User: The target is an ASCH domain-containing protein from Mesangiospermae: MHQPWASLLVHGIKRVEGRSWPSPITGRLWIHAASKVPDPDTIKAMEDFYREIYALNGITQIEFPDHYPVSRLLGCVEVVGCVRSQELVCWEDVPESVRLEGLTDFCWLCENPQKLVVPFEMRGYQGVYNLERRIYDGAVRGLSPIQGPLPVKFPLPDPRDPFSLKPGSLTFGSSKSAVQKNPKCYSSNSRGSSCSYSVFKERP
The starting binder is a nanobody, numbered sequentially along its chain: EVQLVESGGGLVQPGRSLTLSCAASGFTISNRPMGWYRQAPGKQRELVAAIVNGNTYYADSVKGRFTISRDNAKNSIYLQMNSLRPEDTALYYCAAEDDDEDDDYWGQGTQVTVSS

Computed backbone of the complex, before any changes:
């Protein structure tokens, strides 16, 4: 994962990982920062983005990371499910700031961030991969739980099934009265002509 | 140089079958997230099928009719499309996750036209 997103995720500031594909797992996801040094302007833009969305939930003070290390294992999150962006935007059971993180086709829903007290320098691999057992055992001992500015618990569509939170699982669950309260949920194919720029910078 | 080359598109009648192929060069496809997207004129690009760490995903509109597969020996993925419908008419793209994690790799696309 590239910086600054890798550090924002393990600090619990970022709670949704956007990808072109559904999550292959539910459970612990280890976060490795790629070798690319982040552009200072990108860091500023992303920190400003999170300031704006958290402000919608009344959070005005955010403790951002002091630095954004590269080529290191940073920590882990719990992937609890995956939904489509159009499902997330209609999901009134989660904070508005979380709904505004869903800018890609598939939203990987992340909880319980934990940071390594000492990040490990290691090579990254493509996709989702298993840590070597010795690395895993050492890394687990070095984890420290972190609370972000607004921790989120994603409610399961079926509380008895920990895997019930899948793409398409929420599409009709918001169809009762909630659909009338959020016009964006109706217009998956239509452009809102009256929408000014939201707190988020939409891509053209 | 990474390349993805799609083939197997064409004009077919409704209810017929087609197999799309995507040959990768410049990288090994093993354990790489890969899949098929499609875009019809005037519509947004949509994920049709994907293989991610041995798991498969299908869009609801194609589930039960389309099958994605991977052949590591040929460094290729395939899309078997059965019971084709006019609504399946689109430009079909092969895609793979980038090694640098900046952007995905995309092929040029292969046209599938289903016409009665």
């Amino acid at each position: 994962m590239h910086q600054p997103w890798a550090s924002l995720l393990v600090h619990g500031i970022k709670r949704v990982e956007g990808r072109s594909w559904p999550s292959p797992i539910t459970g612990r996801l280890w976060i490795h920062a790629a070798s690319k040094v982040p552009d200072p302007d990108t860091i500023k833009a992303m920190e400003d983005f999170y300031r704006e969305i958290y402000a919608l939930n009344g959070i005005t003070q955010i403790e951002f990371p002091d630095h954004y290390p590269v080529s290191r294992l940073l920590g882990c999150v719990e992937v609890v499910g995956c939904v489509r962006s159009q499902e997330l935007v209609c999901w009134e059971d989660v904070p508005e700031s979380v709904r505004l993180e869903g800018l890609t086709d598939f939203c990987w829903l992340c909880e319980n961030p934990q940071k390594l007290v000492v990040p490990f320098e290691m090579r990254g691999y493509q996709g989702v991969y298993n840590l070597e057992r010795r690395i895993y055992d050492g890394a687990v001992r070095g984890l420290s739980p972190i609370q972000g500015p607004l921790p989120v618990k994603f409610p399961l569509p079926d509380p008895r099934d920990p895997f019930s939170l899948k793409p398409g699982s929420l599409t009709f669950g918001s169809s009762k009265s909630a659909v009338q309260k959020n016009p964006k949920c109706y217009s998956s194919n239509s452009r809102g002509s009256s929408c000014s720029y939201s707190v988020f910078k939409e891509r053209p | 140089e990474v390349q993805l080359v799609e083939s197997g598109g064409g004009l077919v009648q409704p209810g017929r079958s087609l197999t799309l192929s995507c040959a990768a060069s410049g990288f090994t496809i093993s354990n790489r997230p890969m899949g098929w997207y499609r875009q019809a004129p005037g519509k947004q690009r949509e994920l049709v099928a994907a293989i991610v760490n041995g798991n498969t995903y299908y869009a609801d509109s194609v589930k039960g009719r389309f099958t994605i597969s991977r052949d590591n020996a040929k460094n290729s993925i395939y899309l078997q499309m059965n019971s084709l419908r006019p609504e399946d008419t689109a430009l079909y793209y092969c895609a793979a996750e980038d090694d640098d994690e900046d952007d995905d790799y995309w092929g040029q696309g292969t046209q599938v036209t289903v016409s009665s």

Model: All structures and binding effects here are computed, not measured, and may be mistaken.

User: What does D102F do in the binder's CDR3?

Model: It leaves predicted binding about the same. Asp102 has no steady partner, while the phenylalanine rests against target Trp5. The added contact brings no clear gain, so the starting design stays.

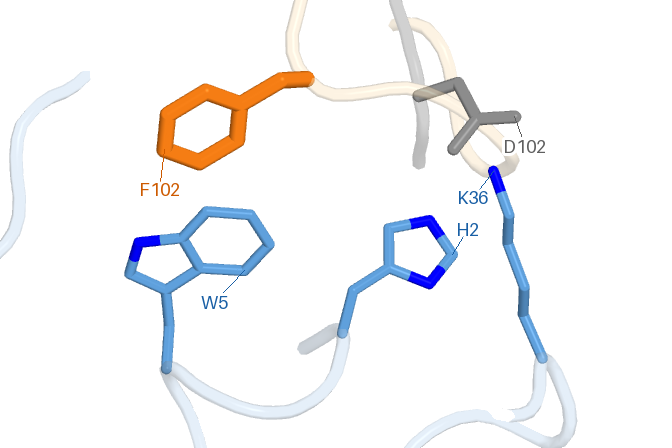
D102F, with the old side chain gray, the new one orange, and target His2, Trp5 and Lys36 blue. In every panel, a dashed line is a polar contact in that particular model; the text counts only contacts that most of the models share.

User: What about Y57F in CDR2 with E101Q in CDR3?

Model: The pair comes out ahead in the prediction. Binder residue 57 sheds its hydroxyl, keeping contact with target Pro22 but leaving Phe106. Glu101's backbone hydrogen bond to target His2 gives way to a neutral glutamine that only grazes Met1 and His2, and binder Glu97 loses its hydrogen bond to target Gln126. These losses don't explain the gain, and neither mutation can be credited alone. Both carry forward.

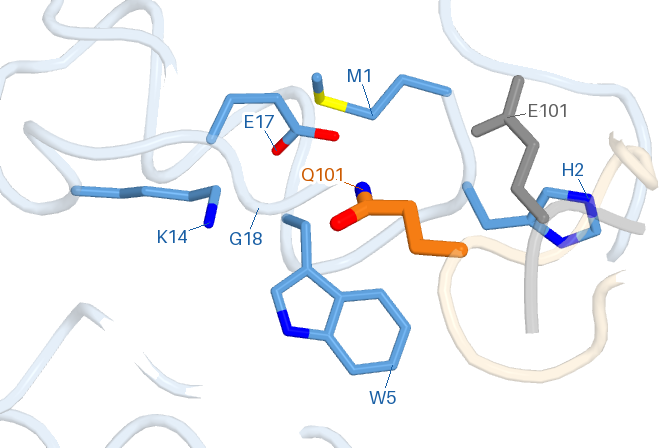
E101Q near target Met1, His2 and Trp5, with the old binder overlaid on the new pose.

User: And P33V, in CDR1?

Model: It is predicted to bind far worse than the best design so far. Pro33 sits against target Trp21 and Gly127, and with valine the binder has no reliable placement. Proline's ring may supply both a close fit and a restrained backbone. Pro33 stays.

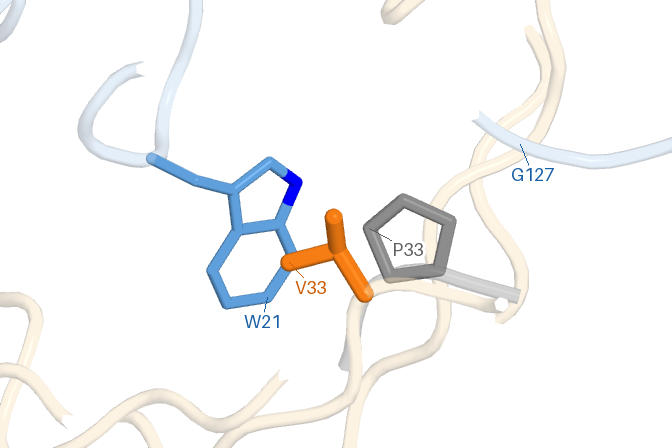
P33V beside target Trp21 and Gly127.

User: How does E97W in CDR3 fare?

Model: It falls far behind in the prediction and is dropped. Glu97 forms a salt bridge with target Arg19 and a hydrogen bond to the Gly127 backbone. Tryptophan leaves the binding arrangement uncertain, which could reflect lost charge, added bulk or both.

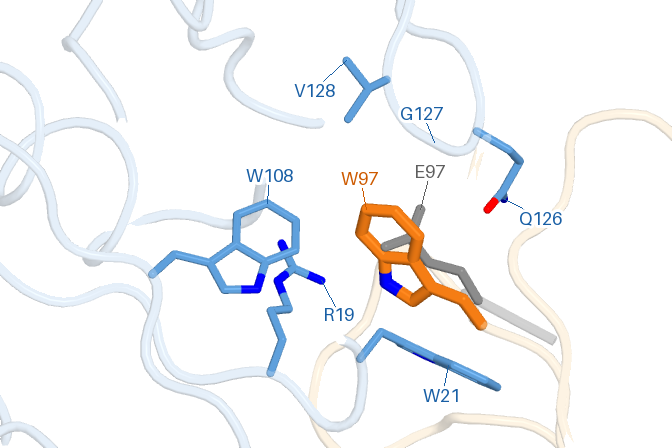
E97W among target Arg19, Trp21, Gln126 and Gly127.

User: And E97Q?

Model: This is also predicted to diminish binding sharply, with no dependable model of the complex. Glutamine is about glutamate's size but cannot form the salt bridge to target Arg19. Together, the two replacements suggest that the negative charge matters. Glu97 stays.

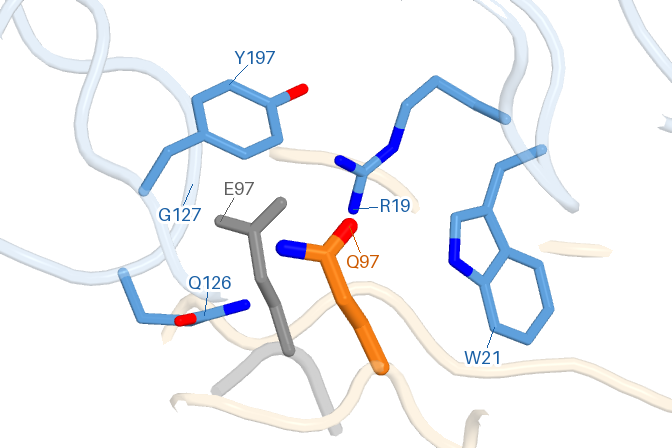
E97Q with target Arg19, Trp21 and Gly127.

User: What happens with F57K and Q101G together?

Model: The design is predicted to bind much more weakly. Phe57 lies against target Pro22 and Gln101 brushes target Met1 and His2, but the mutant finds no convincing position. Lysine puts a charge at a nonpolar contact, and glycine may loosen CDR3. Either could be responsible, and neither is kept.

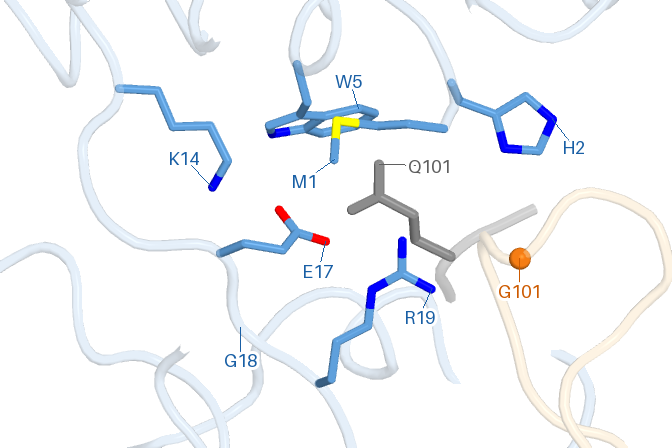
Q101G near target Met1, His2, Trp5 and Arg19.

User: What does T56I in CDR2 do?

Model: It is predicted to boost binding greatly. Thr56 has no stable contact, whereas Ile56 makes a backbone-to-backbone hydrogen bond with target Phe200 and leans on Glu202. The binder shifts, so its framework Tyr37 meets target Asp105, and its Leu47 gains packing and a backbone hydrogen bond with target Tyr197. Isoleucine favors an extended backbone and may help CDR2 pair with the target's strand, though threonine suits strands too. The mutation joins the best design so far.

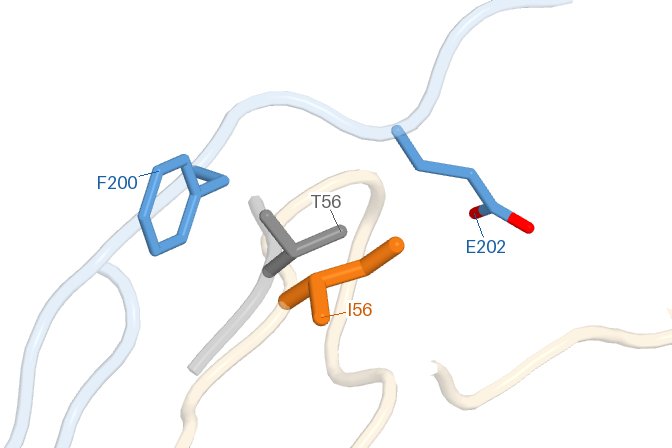
T56I alongside target Phe200 and Glu202.

User: What if the next step is Q101N?

Model: The prediction puts it about level. Gln101 now rests on target His2, which the shorter asparagine only skims. That contact appears to contribute little, and Gln101 remains.

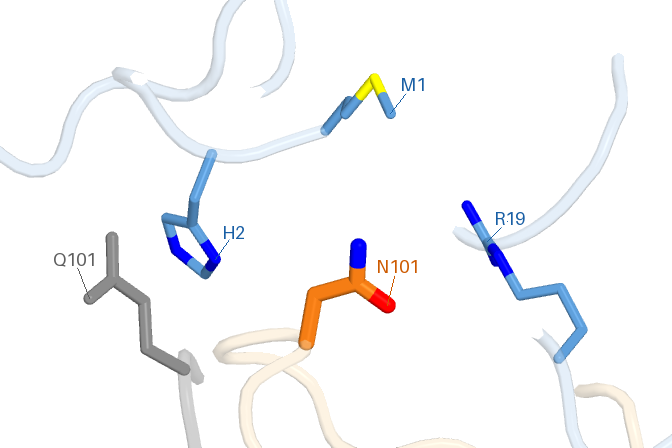
Q101N near target Met1, His2 and Arg19, with the old binder superimposed on the new pose.

User: How does D102F do with Ile56 in place?

Model: Predicted binding is again essentially unchanged. Phenylalanine reaches target Trp5 where aspartate has no lasting contact, but this aromatic pairing seems to offer no net benefit. Asp102 stays.

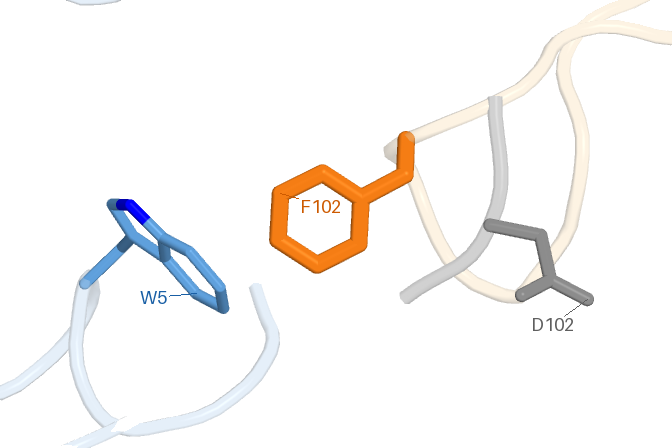
D102F beside target Trp5.

User: What about A50V in CDR2 with D99E in CDR3?

Model: They come out far behind in the prediction. Ala50 touches target Trp21, while valine touches Pro22 instead. Asp99 hydrogen-bonds to target Gln126 and, through its backbone, His2, while glutamate merely rests on Gln126.

The binder moves, bringing its Asp102 and Asp104 against target His2 and Trp21, respectively. However, binder Pro33 loses packing with target Gly127, as does binder Tyr37 with target Ser20 and Asp105. Either larger side chain might disturb the fit, and both are discarded.

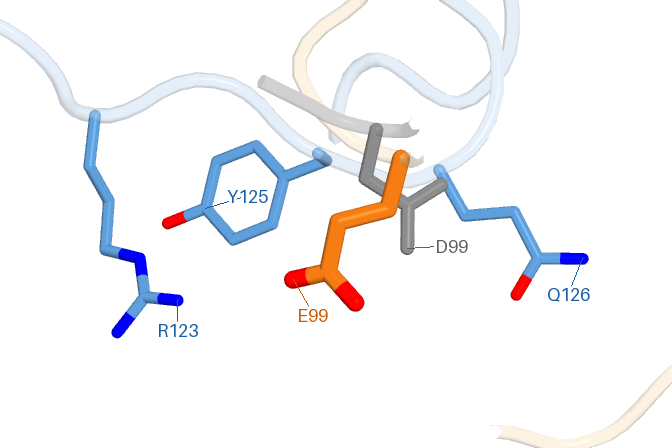
D99E near target Arg123, Tyr125 and Gln126, with the old binder overlaid on the new pose.

User: And V52P, in CDR2?

Model: It is predicted to bind far worse. Val52 nestles against target Trp21 and Pro24, and proline yields no trustworthy bound structure. Its ring changes the side chain's shape and constrains the backbone, either of which may spoil the fit. Val52 stays.

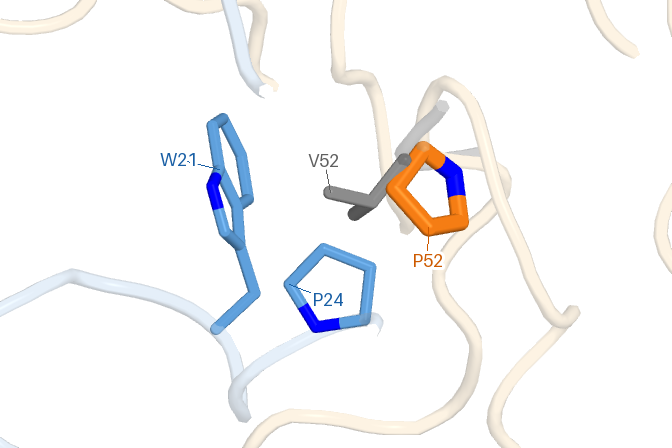
V52P with target Trp21 and Pro24.

User: What does G54D do in the same loop?

Model: It is predicted to diminish binding. The backbone hydrogen bond to target Glu202 survives, but aspartate puts a negative charge near that glutamate, probably causing repulsion. Binder Asn53 also loses packing with target Pro24 and Gly127, and binder Asp60 loses a hydrogen bond to target Ser198's backbone. Gly54 is retained.

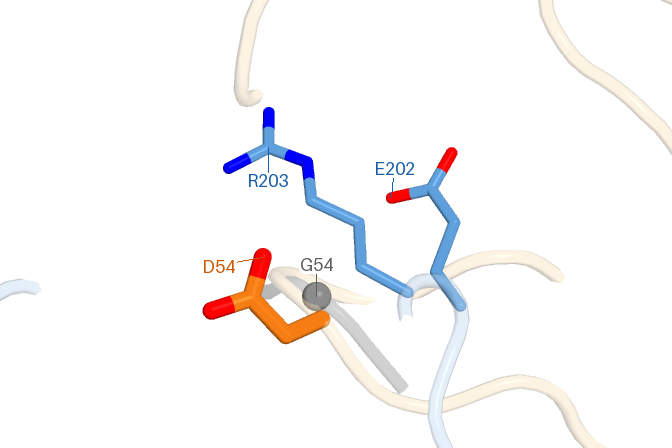
G54D beside target Glu202 and Arg203.

User: How about Q101I?

Model: It comes out roughly even in the prediction. Isoleucine makes only glancing contact with target His2, where glutamine sits more closely. As with asparagine, the position seems tolerant, and Gln101 stays.

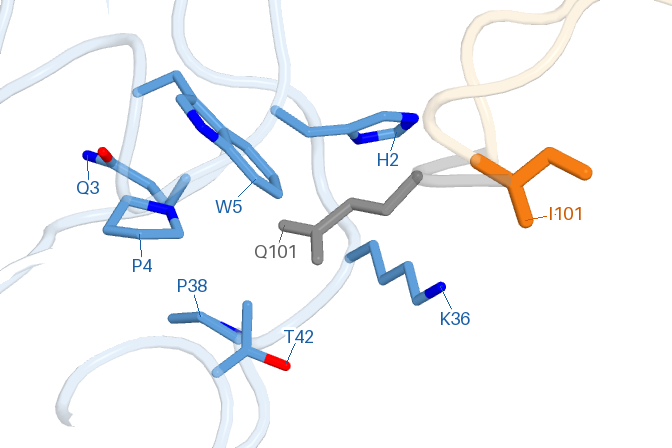
Q101I near target His2, Gln3, Pro4 and Trp5.

User: And N53I, in CDR2?

Model: This design is predicted to bind more tightly. Asn53 touches target Pro24, Gly127 and Val128, hydrogen-bonding to the Val128 backbone. Isoleucine gives up that bond and lies against target Pro24 and Tyr129, whose rings plausibly suit a nonpolar partner.

Binder Asp100 also gains a backbone hydrogen bond with target Met1 and contacts with His2 and Ala34. Meanwhile, binder Pro33 leaves target Gly127, binder Leu47 leaves target Pro22, and binder Asp99 loses its backbone bond to target His2. This becomes the best design so far.

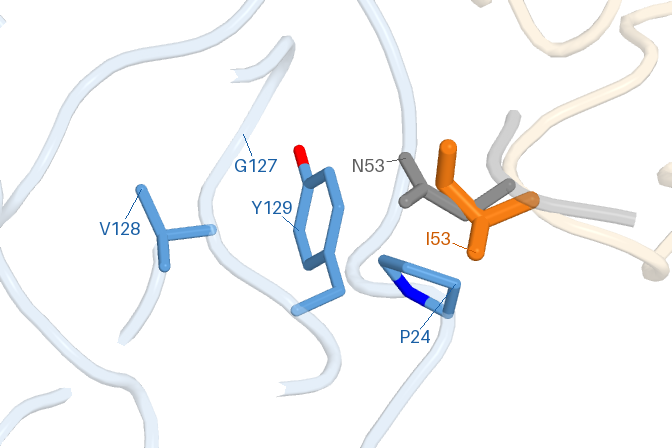
N53I among target Pro24, Gly127, Val128 and Tyr129.

User: What does V52Y do?

Model: Much weaker binding is predicted. Valine fits against target Trp21 and Pro24, but with tyrosine the binder cannot be placed with confidence. Taken with the proline result, this suggests a site suited to valine's compact, branched shape, so Val52 stays.

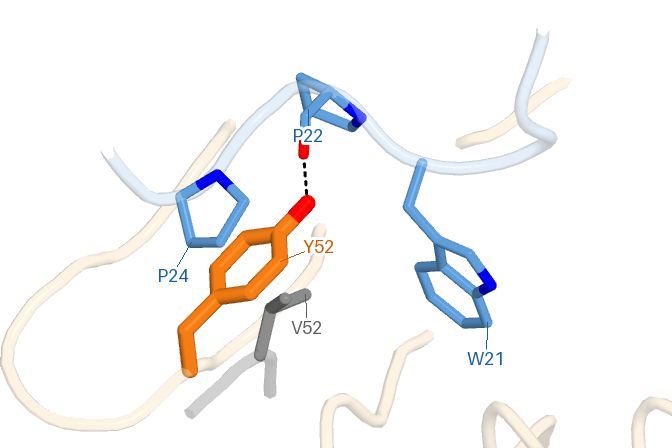
V52Y near target Trp21, Pro22 and Pro24.

User: And a step to I53L?

Model: It makes little difference to predicted binding. Leucine meets the same target residues, Pro24 and Tyr129, so nonpolar character seems to matter more than where the side chain branches. Ile53 is kept.

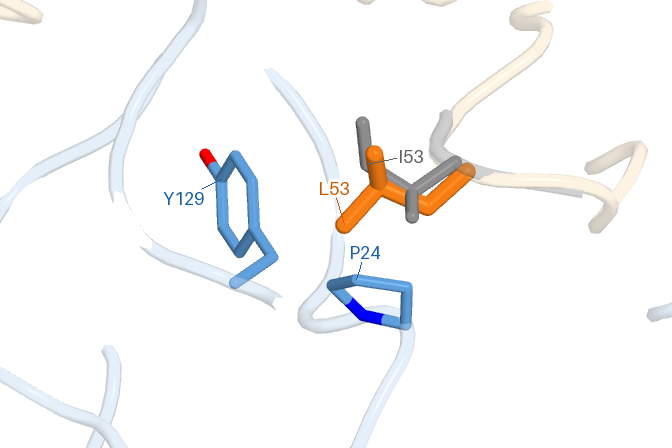
I53L with target Pro24 and Tyr129.

User: What about D100K in CDR3?

Model: It comes out behind in the prediction. Asp100 pairs its backbone with target Met1, hydrogen-bonds to His2 and touches His2 and Ala34. Lysine still reaches Ala34 and bonds to His2 through its backbone, but the Met1 bond disappears, as does binder Asp102's hydrogen bond to His2. The longer, positive side chain may unsettle this polar network. Asp100 stays.

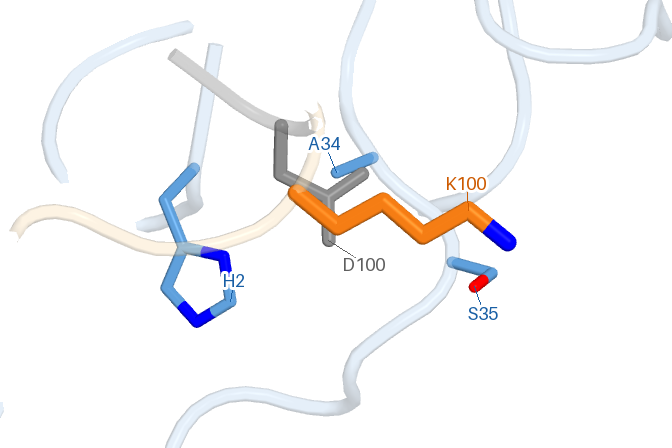
D100K beside target His2, Ala34 and Ser35.

User: Which design is best overall?

Model: The one carrying N53I, T56I, Y57F and E101Q, which has a confidently modelled interface and is predicted to bind far better than the start: EVQLVESGGGLVQPGRSLTLSCAASGFTISNRPMGWYRQAPGKQRELVAAIVIGNIFYADSVKGRFTISRDNAKNSIYLQMNSLRPEDTALYYCAAEDDDQDDDYWGQGTQVTVSS

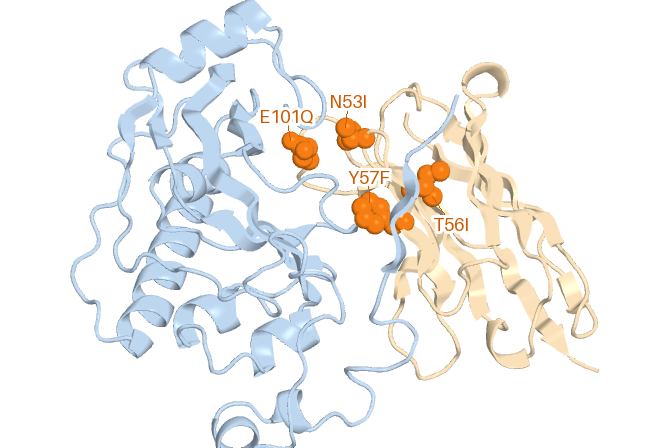
The whole final complex, with the target pale blue, the binder pale orange and side chains that differ from the start as orange spheres.

User: What does this target want from a binder?

Model: The predictions favor compact nonpolar residues around target Trp21, namely binder Pro33 and Val52, and a negative Glu97 facing target Arg19. They favor isoleucine or leucine at binder position 53, against target Pro24 and Tyr129. Isoleucine at 56 gives the largest predicted gain, and in the final model the backbones of binder Gly54, Ile56, Tyr58 and Asp60 pair with target Glu202, Phe200, Ser198 and Ser196, respectively. Binder Asp100 suits the target's N-terminus, while binder Phe57 is supported only as part of a pair.

The single changes at binder positions 101 and 102 matter little. The predictions argue against removing the charge at 97, valine at 33, proline or tyrosine at 52, lysine at 100, and an acid at 54 beside target Glu202. They also disfavor F57K with Q101G and A50V with D99E, though the individual effects remain unresolved.